# Reading a minibinder's interface with an NlpE-family protein

The binder covered a largely nonpolar surface of its target, made up of a cysteine-bearing loop, a face of β-strands and a helical patch of methionine and aromatic side chains. The target was an NlpE-family copper homeostasis protein from Campylobacter pinnipediorum, or possibly one domain of it.

Target sequence: MKNSFLAVCTVALFAGCAINNSSSSMNNDMQDKVVSSYDMYSVAGVYKAVLPCASCEAIDTTLVLKNDGKFESLMEYKGGEQYTEKSSGTYNVKGDIVTVVNKYNKTSMFRVDNKSLKMLDAEGKEVTGPMAKFYVFKKM

Starting binder, 71 residues: VPRSYPYFFFFHPKKRTSPQRFIRRLKREGLTLLEAVEAYAGVLEAEGRATPETRMMIAAFRREARRRLRQ

Structure prediction before any mutation:
């Protein structure tokens, strides 16, 4: 970290980073569009979706975002024999984007929309069309 | 190459259902036959399960879906 407040992190970047600054970088006002800005307190909670599965009936998915920057998830694969898988790791919030990173360094991104998390594809785009409804995690 | 759909999970369960069940379920959710076939193809790609065998199967489903649209 430089002498300046990069620590600050955000300012950082310009001059440094730690997590703490992302929230203090205050980019809400400076964003081009009126993009809502969120933090862990506003997104923490339990979310559910029923995800499509080409090789099973569906995946009942629970995603827990904790106040401490950690997440847990439970995936229940439906159809045939029941199979359940758990995953965990960390998450971060930047603007209206939540990114979860599991313990294998795989990521999933979501855009916050009201009390929902809309999954984003690998290019950061929302699902459109008739399938879009299946990729929305609703807060419980 | 853009992916059609997000994929959250890193493990691939053994096949537990048929493409026909997937397509039928999506039709019950309001998709047309062709939309359901394309969704199946896109979800397979997102899961990393597209194989020559599945591509042949999808091609057959597309032909059937298009045939029904012409009737």
């Amino acid at each position: 970290m430089k002498n300046s407040f990069l620590a600050v992190c955000t300012v950082a970047l310009f001059a440094g980073c730690a997590i703490n600054n992302s929230s203090s970088s205050m980019n809400n006002d400076m964003q081009d569009k009126v993009v809502s800005s969120y933090d862990m307190y506003s997104v923490a909670g339990v979310y559910k979706a029923v995800l499509p599965c080409a090789s099973c009936e569906a995946i009942d998915t629970t995603l827990v975002l904790k106040n401490d920057g950690k997440f847990e998830s439970l995936m229940e694969y439906k159809g045939g024999e029941q199979y359940t898988e758990k995953s965990s790791g960390t998450y971060n919030v930047k603007g209206d984007i939540v990114t979860v990173v599991n313990k294998y360094n795989k990521t999933s991104m979501f855009r916050v929309d009201n009390k929902s998390l809309k999954m984003l594809d690998a290019e950061g785009k929302e699902v459109t069309g008739p399938m879009a409804k299946f990729y929305v995690f609703k807060k419980m | 190459v853009p992916r059609s759909y997000p994929y959250f999970f890193f493990f691939h369960p053994k096949k537990r259902t048929s493409p026909q069940r997937f397509i039928r379920r999506l039709k019950r959710e309001g998709l047309t036959l062709l939309e359901a076939v394309e969704a199946y193809a896109g979800v397979l790609e997102a899961e990393g399960r597209a194989t020559p065998e599945t591509r042949m199967m999808i091609a057959a489903f597309r032909r059937e879906a298009r045939r029904r649209l012409r009737q």

Every structure and outcome here came from a prediction, and none from a laboratory measurement. A script made each variant from the baseline, meaning the best design so far, which was initially the starting binder.

## Variant 1

Glu35→Met, in the binder's second helix, was strongly disfavored by the calculation. Glutamate had rested against target Pro130, whereas methionine found no lasting partner and the binder adopted a different pose. Losing that contact does not by itself explain so large an effect.

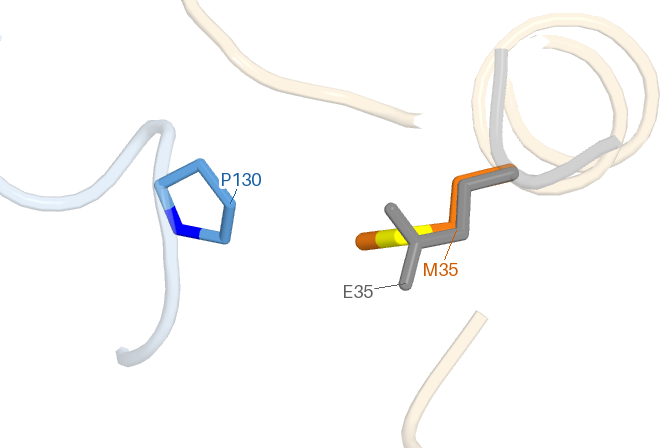
Glu35→Met near target Pro130, with the old binder laid onto the new pose, the old side chain gray, the new one orange and target residues blue. These views use one predicted model apiece and draw its polar contacts as dashes; some don't hold up in repeat predictions, and the text doesn't count them.

## Variant 2

The predicted effect of Glu29→Asp, in the first helix, was neutral, and the baseline stayed. The shorter residue kept the backbone hydrogen bond to target Lys133 and the packing against target Phe134, but lost the salt bridge to that lysine. Binder Arg25 also lost its hydrogen bond to the backbone of target Glu57. Neither lost interaction therefore seemed essential.

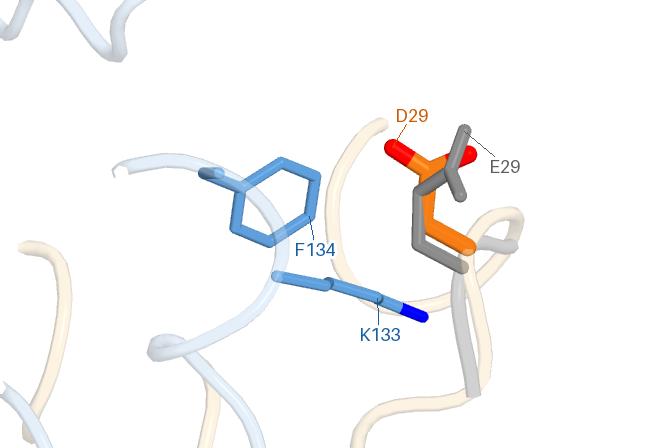
Glu29→Asp beside target Lys133 and Phe134.

## Variant 3

Phe10→Arg + Phe11→Met + Arg25→Thr had a large negative predicted effect. In the binder's N-terminal loop, Phe10 had made no stable contact and Phe11 had only grazed target Tyr77 and Glu85. Arg25, in the first helix, had engaged target Glu57. The variant could not be placed reliably, and the changes' separate effects were unknown.

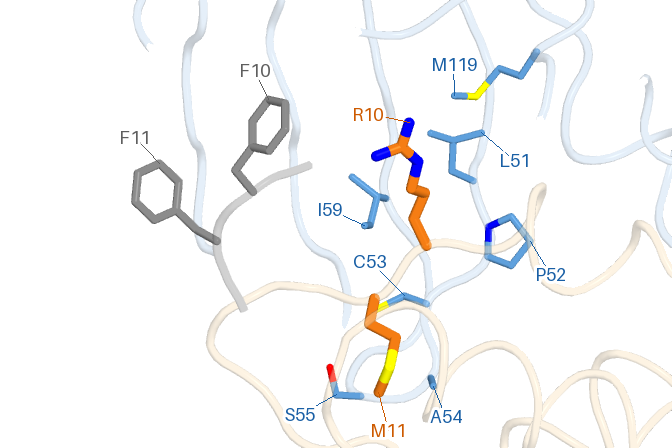
Phe10→Arg + Phe11→Met overlaid on the baseline pose, with target residues including Leu51 to Ser55.

## Variant 4

The calculation strongly disfavored Arg25→Leu on its own. Arginine had lain against target Glu57 and hydrogen-bonded to its backbone, and with leucine no dependable pose emerged. Since variant 2 tolerated losing that bond, arginine's reach or its positive charge near an acidic residue may have mattered more.

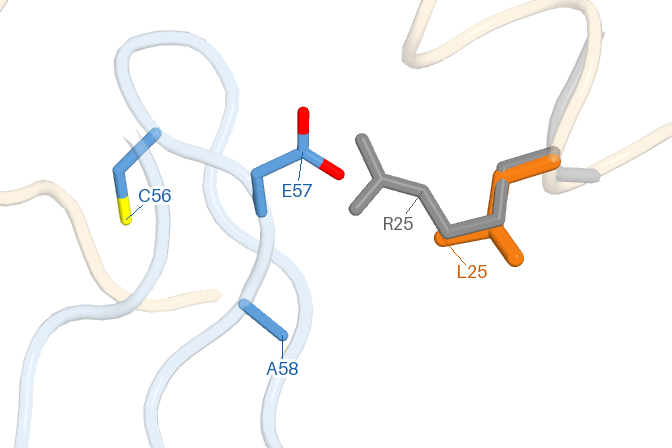
Arg25→Leu overlaid on the baseline pose, with target Cys56, Glu57 and Ala58.

## Variant 5

For Gly42→Ala + Val43→Ile + Glu64→Met, the predicted effect was sharply negative. Only Val43, in the second helix, had touched the target steadily, along its Pro52, Cys53 and Ala54. Extra bulk may have crowded this loop, but the variant's placement was uncertain and no change was isolated.

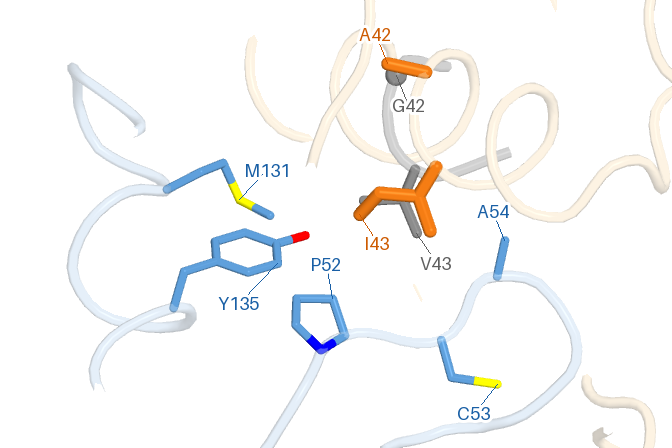
Gly42→Ala + Val43→Ile with target Pro52 to Ala54, Met131 and Tyr135.

## Variant 6

Leu31→Phe, in the loop between the first two helices, was heavily disfavored by the calculation. Leucine had nestled against target Pro130 and Met131. Phenylalanine is also hydrophobic, yet gave no convincing pose, suggesting that its broad, rigid ring fitted poorly.

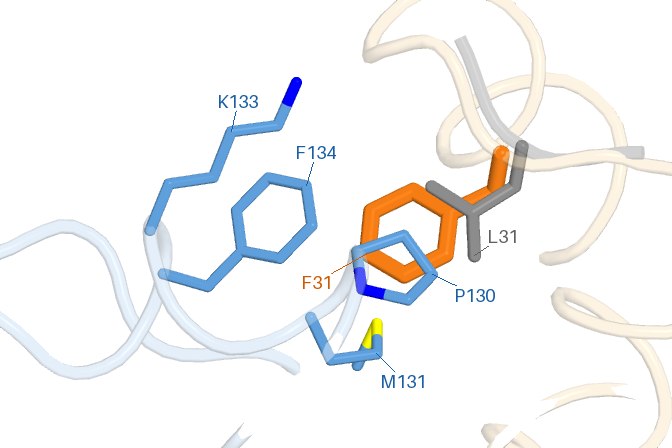
Leu31→Phe overlaid on the baseline pose, with target Pro130, Met131, Lys133 and Phe134.

## Variant 7

Pro2→Val + Arg25→Glu + Glu29→Arg produced a strongly negative predicted effect. Binder Pro2 had no regular partner, but Arg25 had faced target Glu57, and Glu29 had paired with target Lys133. Reversing both charges plausibly created repulsion, although the combined changes and the lack of a reliable pose left this an inference.

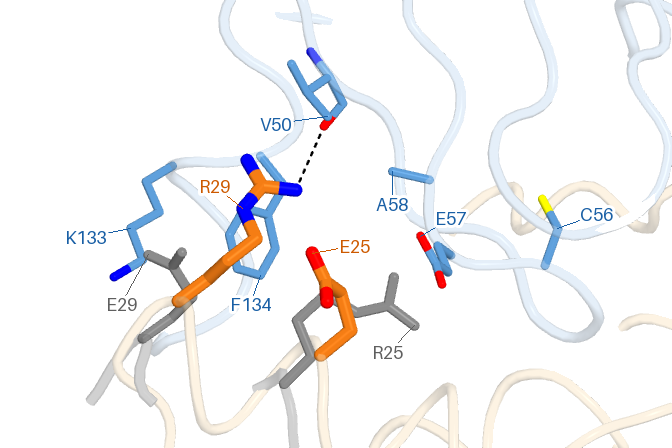
Arg25→Glu + Glu29→Arg with target residues including Glu57 and Lys133.

## Variant 8

Leu31→Lys was strongly disfavored by the calculation. It put a charge where leucine had covered the target's nonpolar Pro130 and Met131, and the complex was unresolved. Together with variant 6, this suggested that the site needed both leucine's shape and its hydrophobicity.

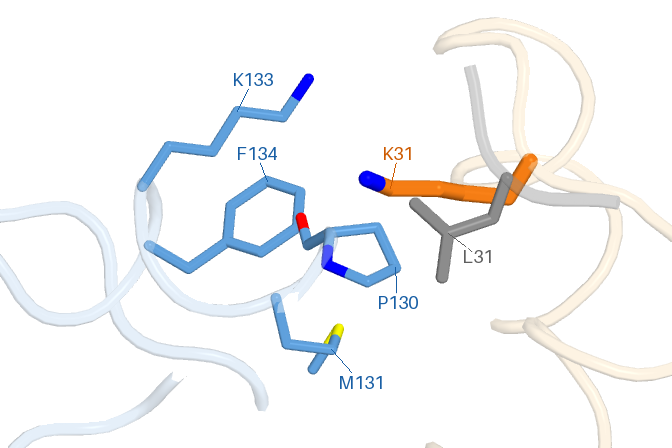
Leu31→Lys overlaid on the baseline pose, with target Pro130, Met131, Lys133 and Phe134.

## Variant 9

The predicted effect of Arg3→Leu + Pro6→Tyr + Pro13→Tyr, all in the N-terminal loop, was large and negative. Binder Arg3 and Pro13 had merely brushed the target, while Pro6 sat among target Met119, Leu120, Asp121, Val127 and Tyr135. Replacing that compact, backbone-stiffening ring was a plausible cause, though it was not tested alone and no trustworthy pose remained.

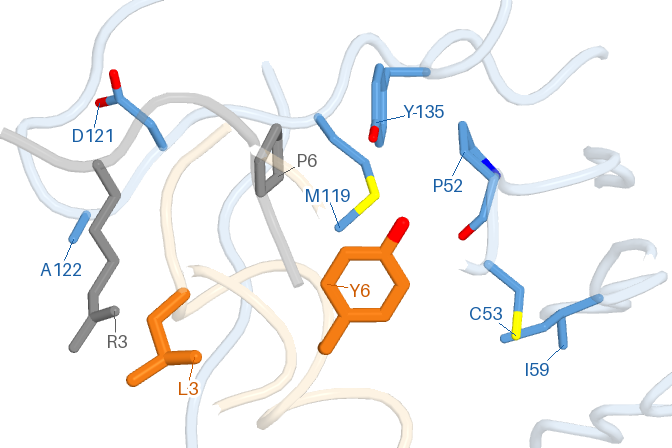
Arg3→Leu + Pro6→Tyr overlaid on the baseline pose, with target residues including Met119, Asp121 and Tyr135.

## Variant 10

Pro6→Asp + Phe22→Asn + Ala39→Ser was disfavored by a wide margin in the calculation. Besides the contacts of binder Pro6, first-helix Phe22 had covered target Cys53 and Ala54, and second-helix Ala39 had met target Met131. The variant had no clear placement. Burying polar groups without partners is costly, which could have applied at any of these positions.

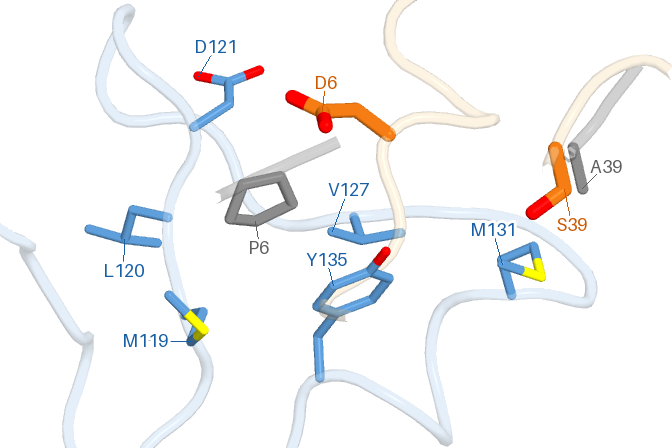
Pro6→Asp + Ala39→Ser overlaid on the baseline pose, with target residues including Met119, Val127 and Met131.

## Variant 11

Glu47→Val, in the second helix, had a strongly negative predicted effect. Glutamate had leaned on target Ala54 and hydrogen-bonded to its backbone. Valine's short, nonpolar side chain cannot make that bond and suits helices less well. Either could explain why no reliable pose was found.

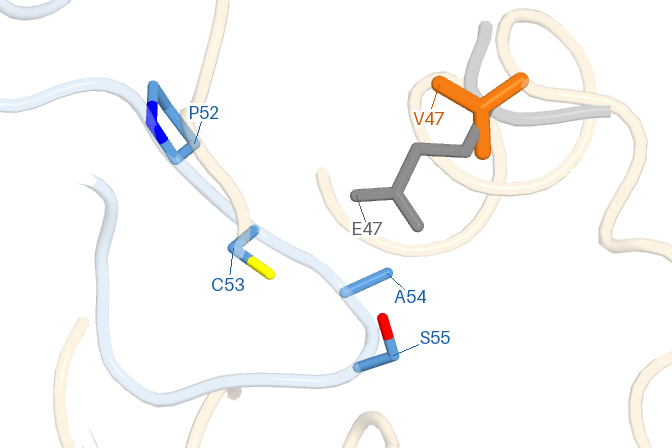
Glu47→Val overlaid on the baseline pose, with target Pro52 to Ser55.

## Variant 12

The calculation heavily disfavored Ser4→Pro + Glu35→Ala + Glu45→Arg. Binder positions 4 and 45 lacked stable contacts before and after, while position 35 lost target Pro130 and the pose changed. The resemblance to variant 1 suggested that Glu35 helped orient the binder.

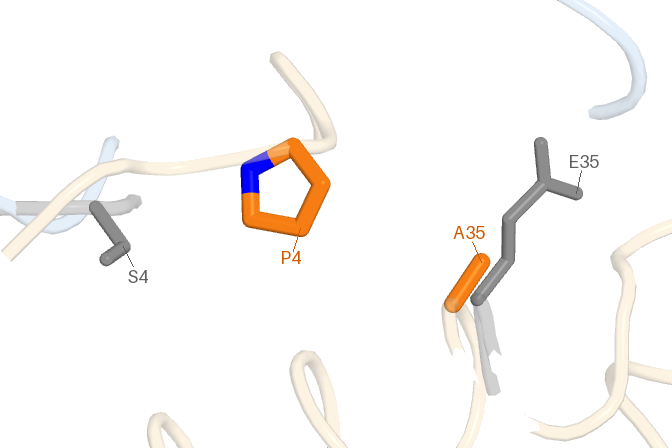
Ser4→Pro + Glu35→Ala, with the old binder laid onto the new pose and no target residue close enough to draw.

## Variant 13

With Phe8→Trp + Phe11→Tyr + Glu47→Ile, the predicted effect was steeply negative. From the binder's loop, Phe8 had reached the target's strands at Thr61, Ser73, Met75, Ser108, Phe110 and Met119. Tryptophan may have been too large, but there was no dependable pose to check. Given variant 11, losing binder Glu47 could have been enough.

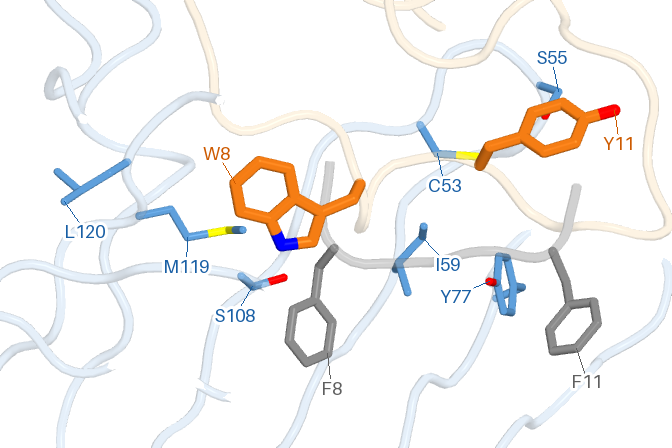
Phe8→Trp + Phe11→Tyr overlaid on the baseline pose, with target residues including Tyr77, Ser108 and Met119.

## Variant 14

Pro2→Ala left the prediction essentially unchanged and was not kept. Neither residue made a persistent target contact, consistent with a tolerant position near the binder's N-terminus.

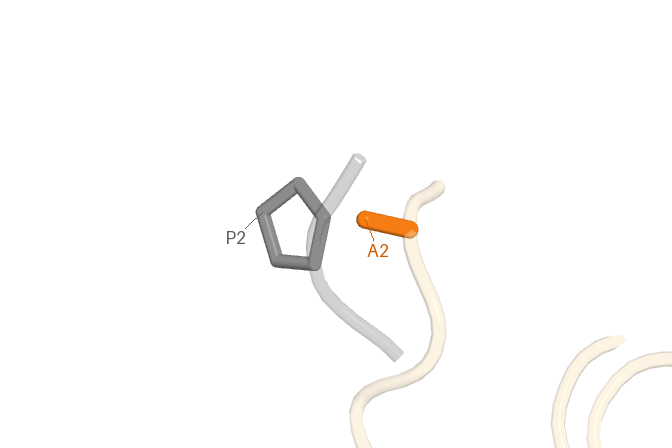
Pro2→Ala, with the old binder laid onto the new pose and no target residue close enough to draw.

## Variant 15

Leu26→Met, in the first helix, was favored by the calculation, and this variant became the baseline. Methionine touched target Met131 and Phe134, just as leucine had. Elsewhere, hydrogen bonds appeared from binder Thr17 to target Glu57, and from binder Arg25 to the backbones of target Cys53 and Cys56. The flexible, unbranched side chain may have let the helix settle better against the cysteine loop.

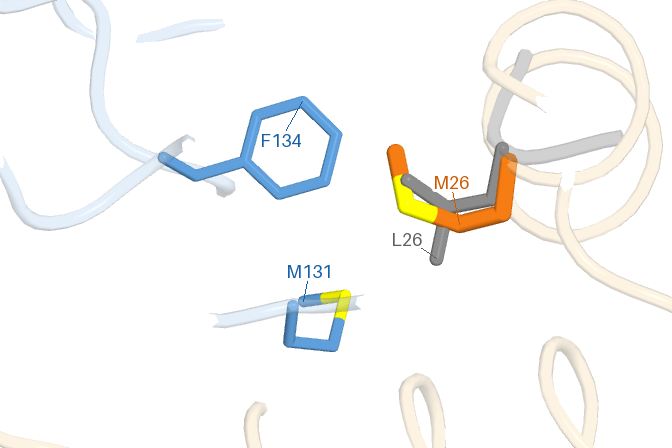
Leu26→Met beside target Met131 and Phe134.

## Variant 16

Ser4→Asn + Phe10→Gly + His12→Pro had a positive predicted effect, and these loop changes were carried forward with Met26. Asn4 rested against target Asp121, which serine had only skimmed. In the Met26 baseline, Phe10 had pressed against target Met75 and Glu85, whereas glycine just grazed them and Tyr77. Pro12 kept histidine's faint contact with target Tyr77 and also brushed target Ser55 and Tyr83.

Nearby, binder Phe11 gained a backbone hydrogen bond to target Glu85, and binder Pro13 met target Cys56. Glycine's freedom and proline's constraint may have reshaped the loop to suit the strands, but no single change could be credited.

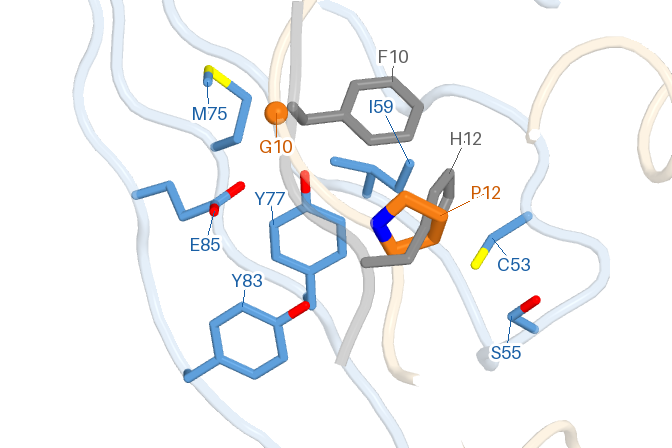
Phe10→Gly + His12→Pro with target residues including Met75, Tyr77, Tyr83 and Glu85.

## The resulting design

The best design combined Ser4→Asn + Phe10→Gly + His12→Pro + Leu26→Met. The calculation strongly favored it over the start, and its interface was predicted with confidence.

Final sequence: VPRNYPYFFGFPPKKRTSPQRFIRRMKREGLTLLEAVEAYAGVLEAEGRATPETRMMIAAFRREARRRLRQ

In its model, binder Phe9 lay against a target patch including Phe71, Val100 and Asn102, and binder Phe11 made backbone hydrogen bonds with target Tyr77, Tyr83 and Glu85. The hydrogen bonds gained in variant 15 were no longer evident, so they deserved limited weight.

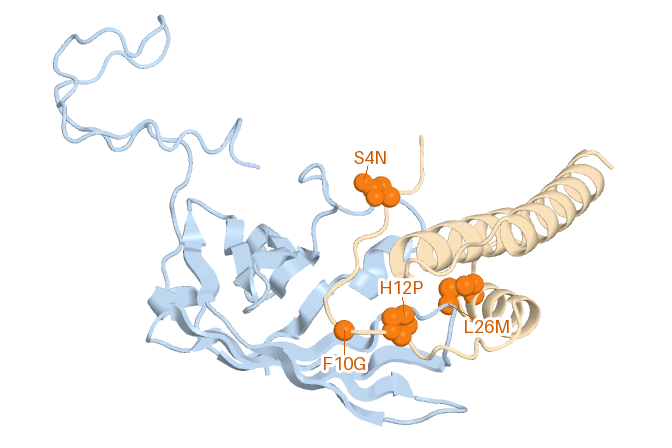
The whole final complex, with the target pale blue, the binder pale orange and side chains that differ from the start as orange spheres.

## What this target wants from a binder

The predictions favored a binder loop that laid Tyr5, compact Pro6 and aromatic Phe8 and Phe9 on the target's strands and adjoining nonpolar surface, with Asn4, Gly10 and Pro12 as a set. Around target Met131, they favored flexible Met26 and aliphatic Leu31, accompanied by Glu35 and small Ala39. At the cysteine loop, the favored binder combined nonpolar Phe22 and Val43 with long, charged Arg25 and Glu47. Binder position 29 accepted either acidic residue.

The clearest things to avoid were the tested nonpolar replacements of binder Arg25, Glu35 and Glu47, and a ring or positive charge at position 31. Charge reversals, polar residues at nonpolar contacts and extra bulk at positions 6, 8 and 43 were also disfavored, but only in combinations, so those warnings were less certain.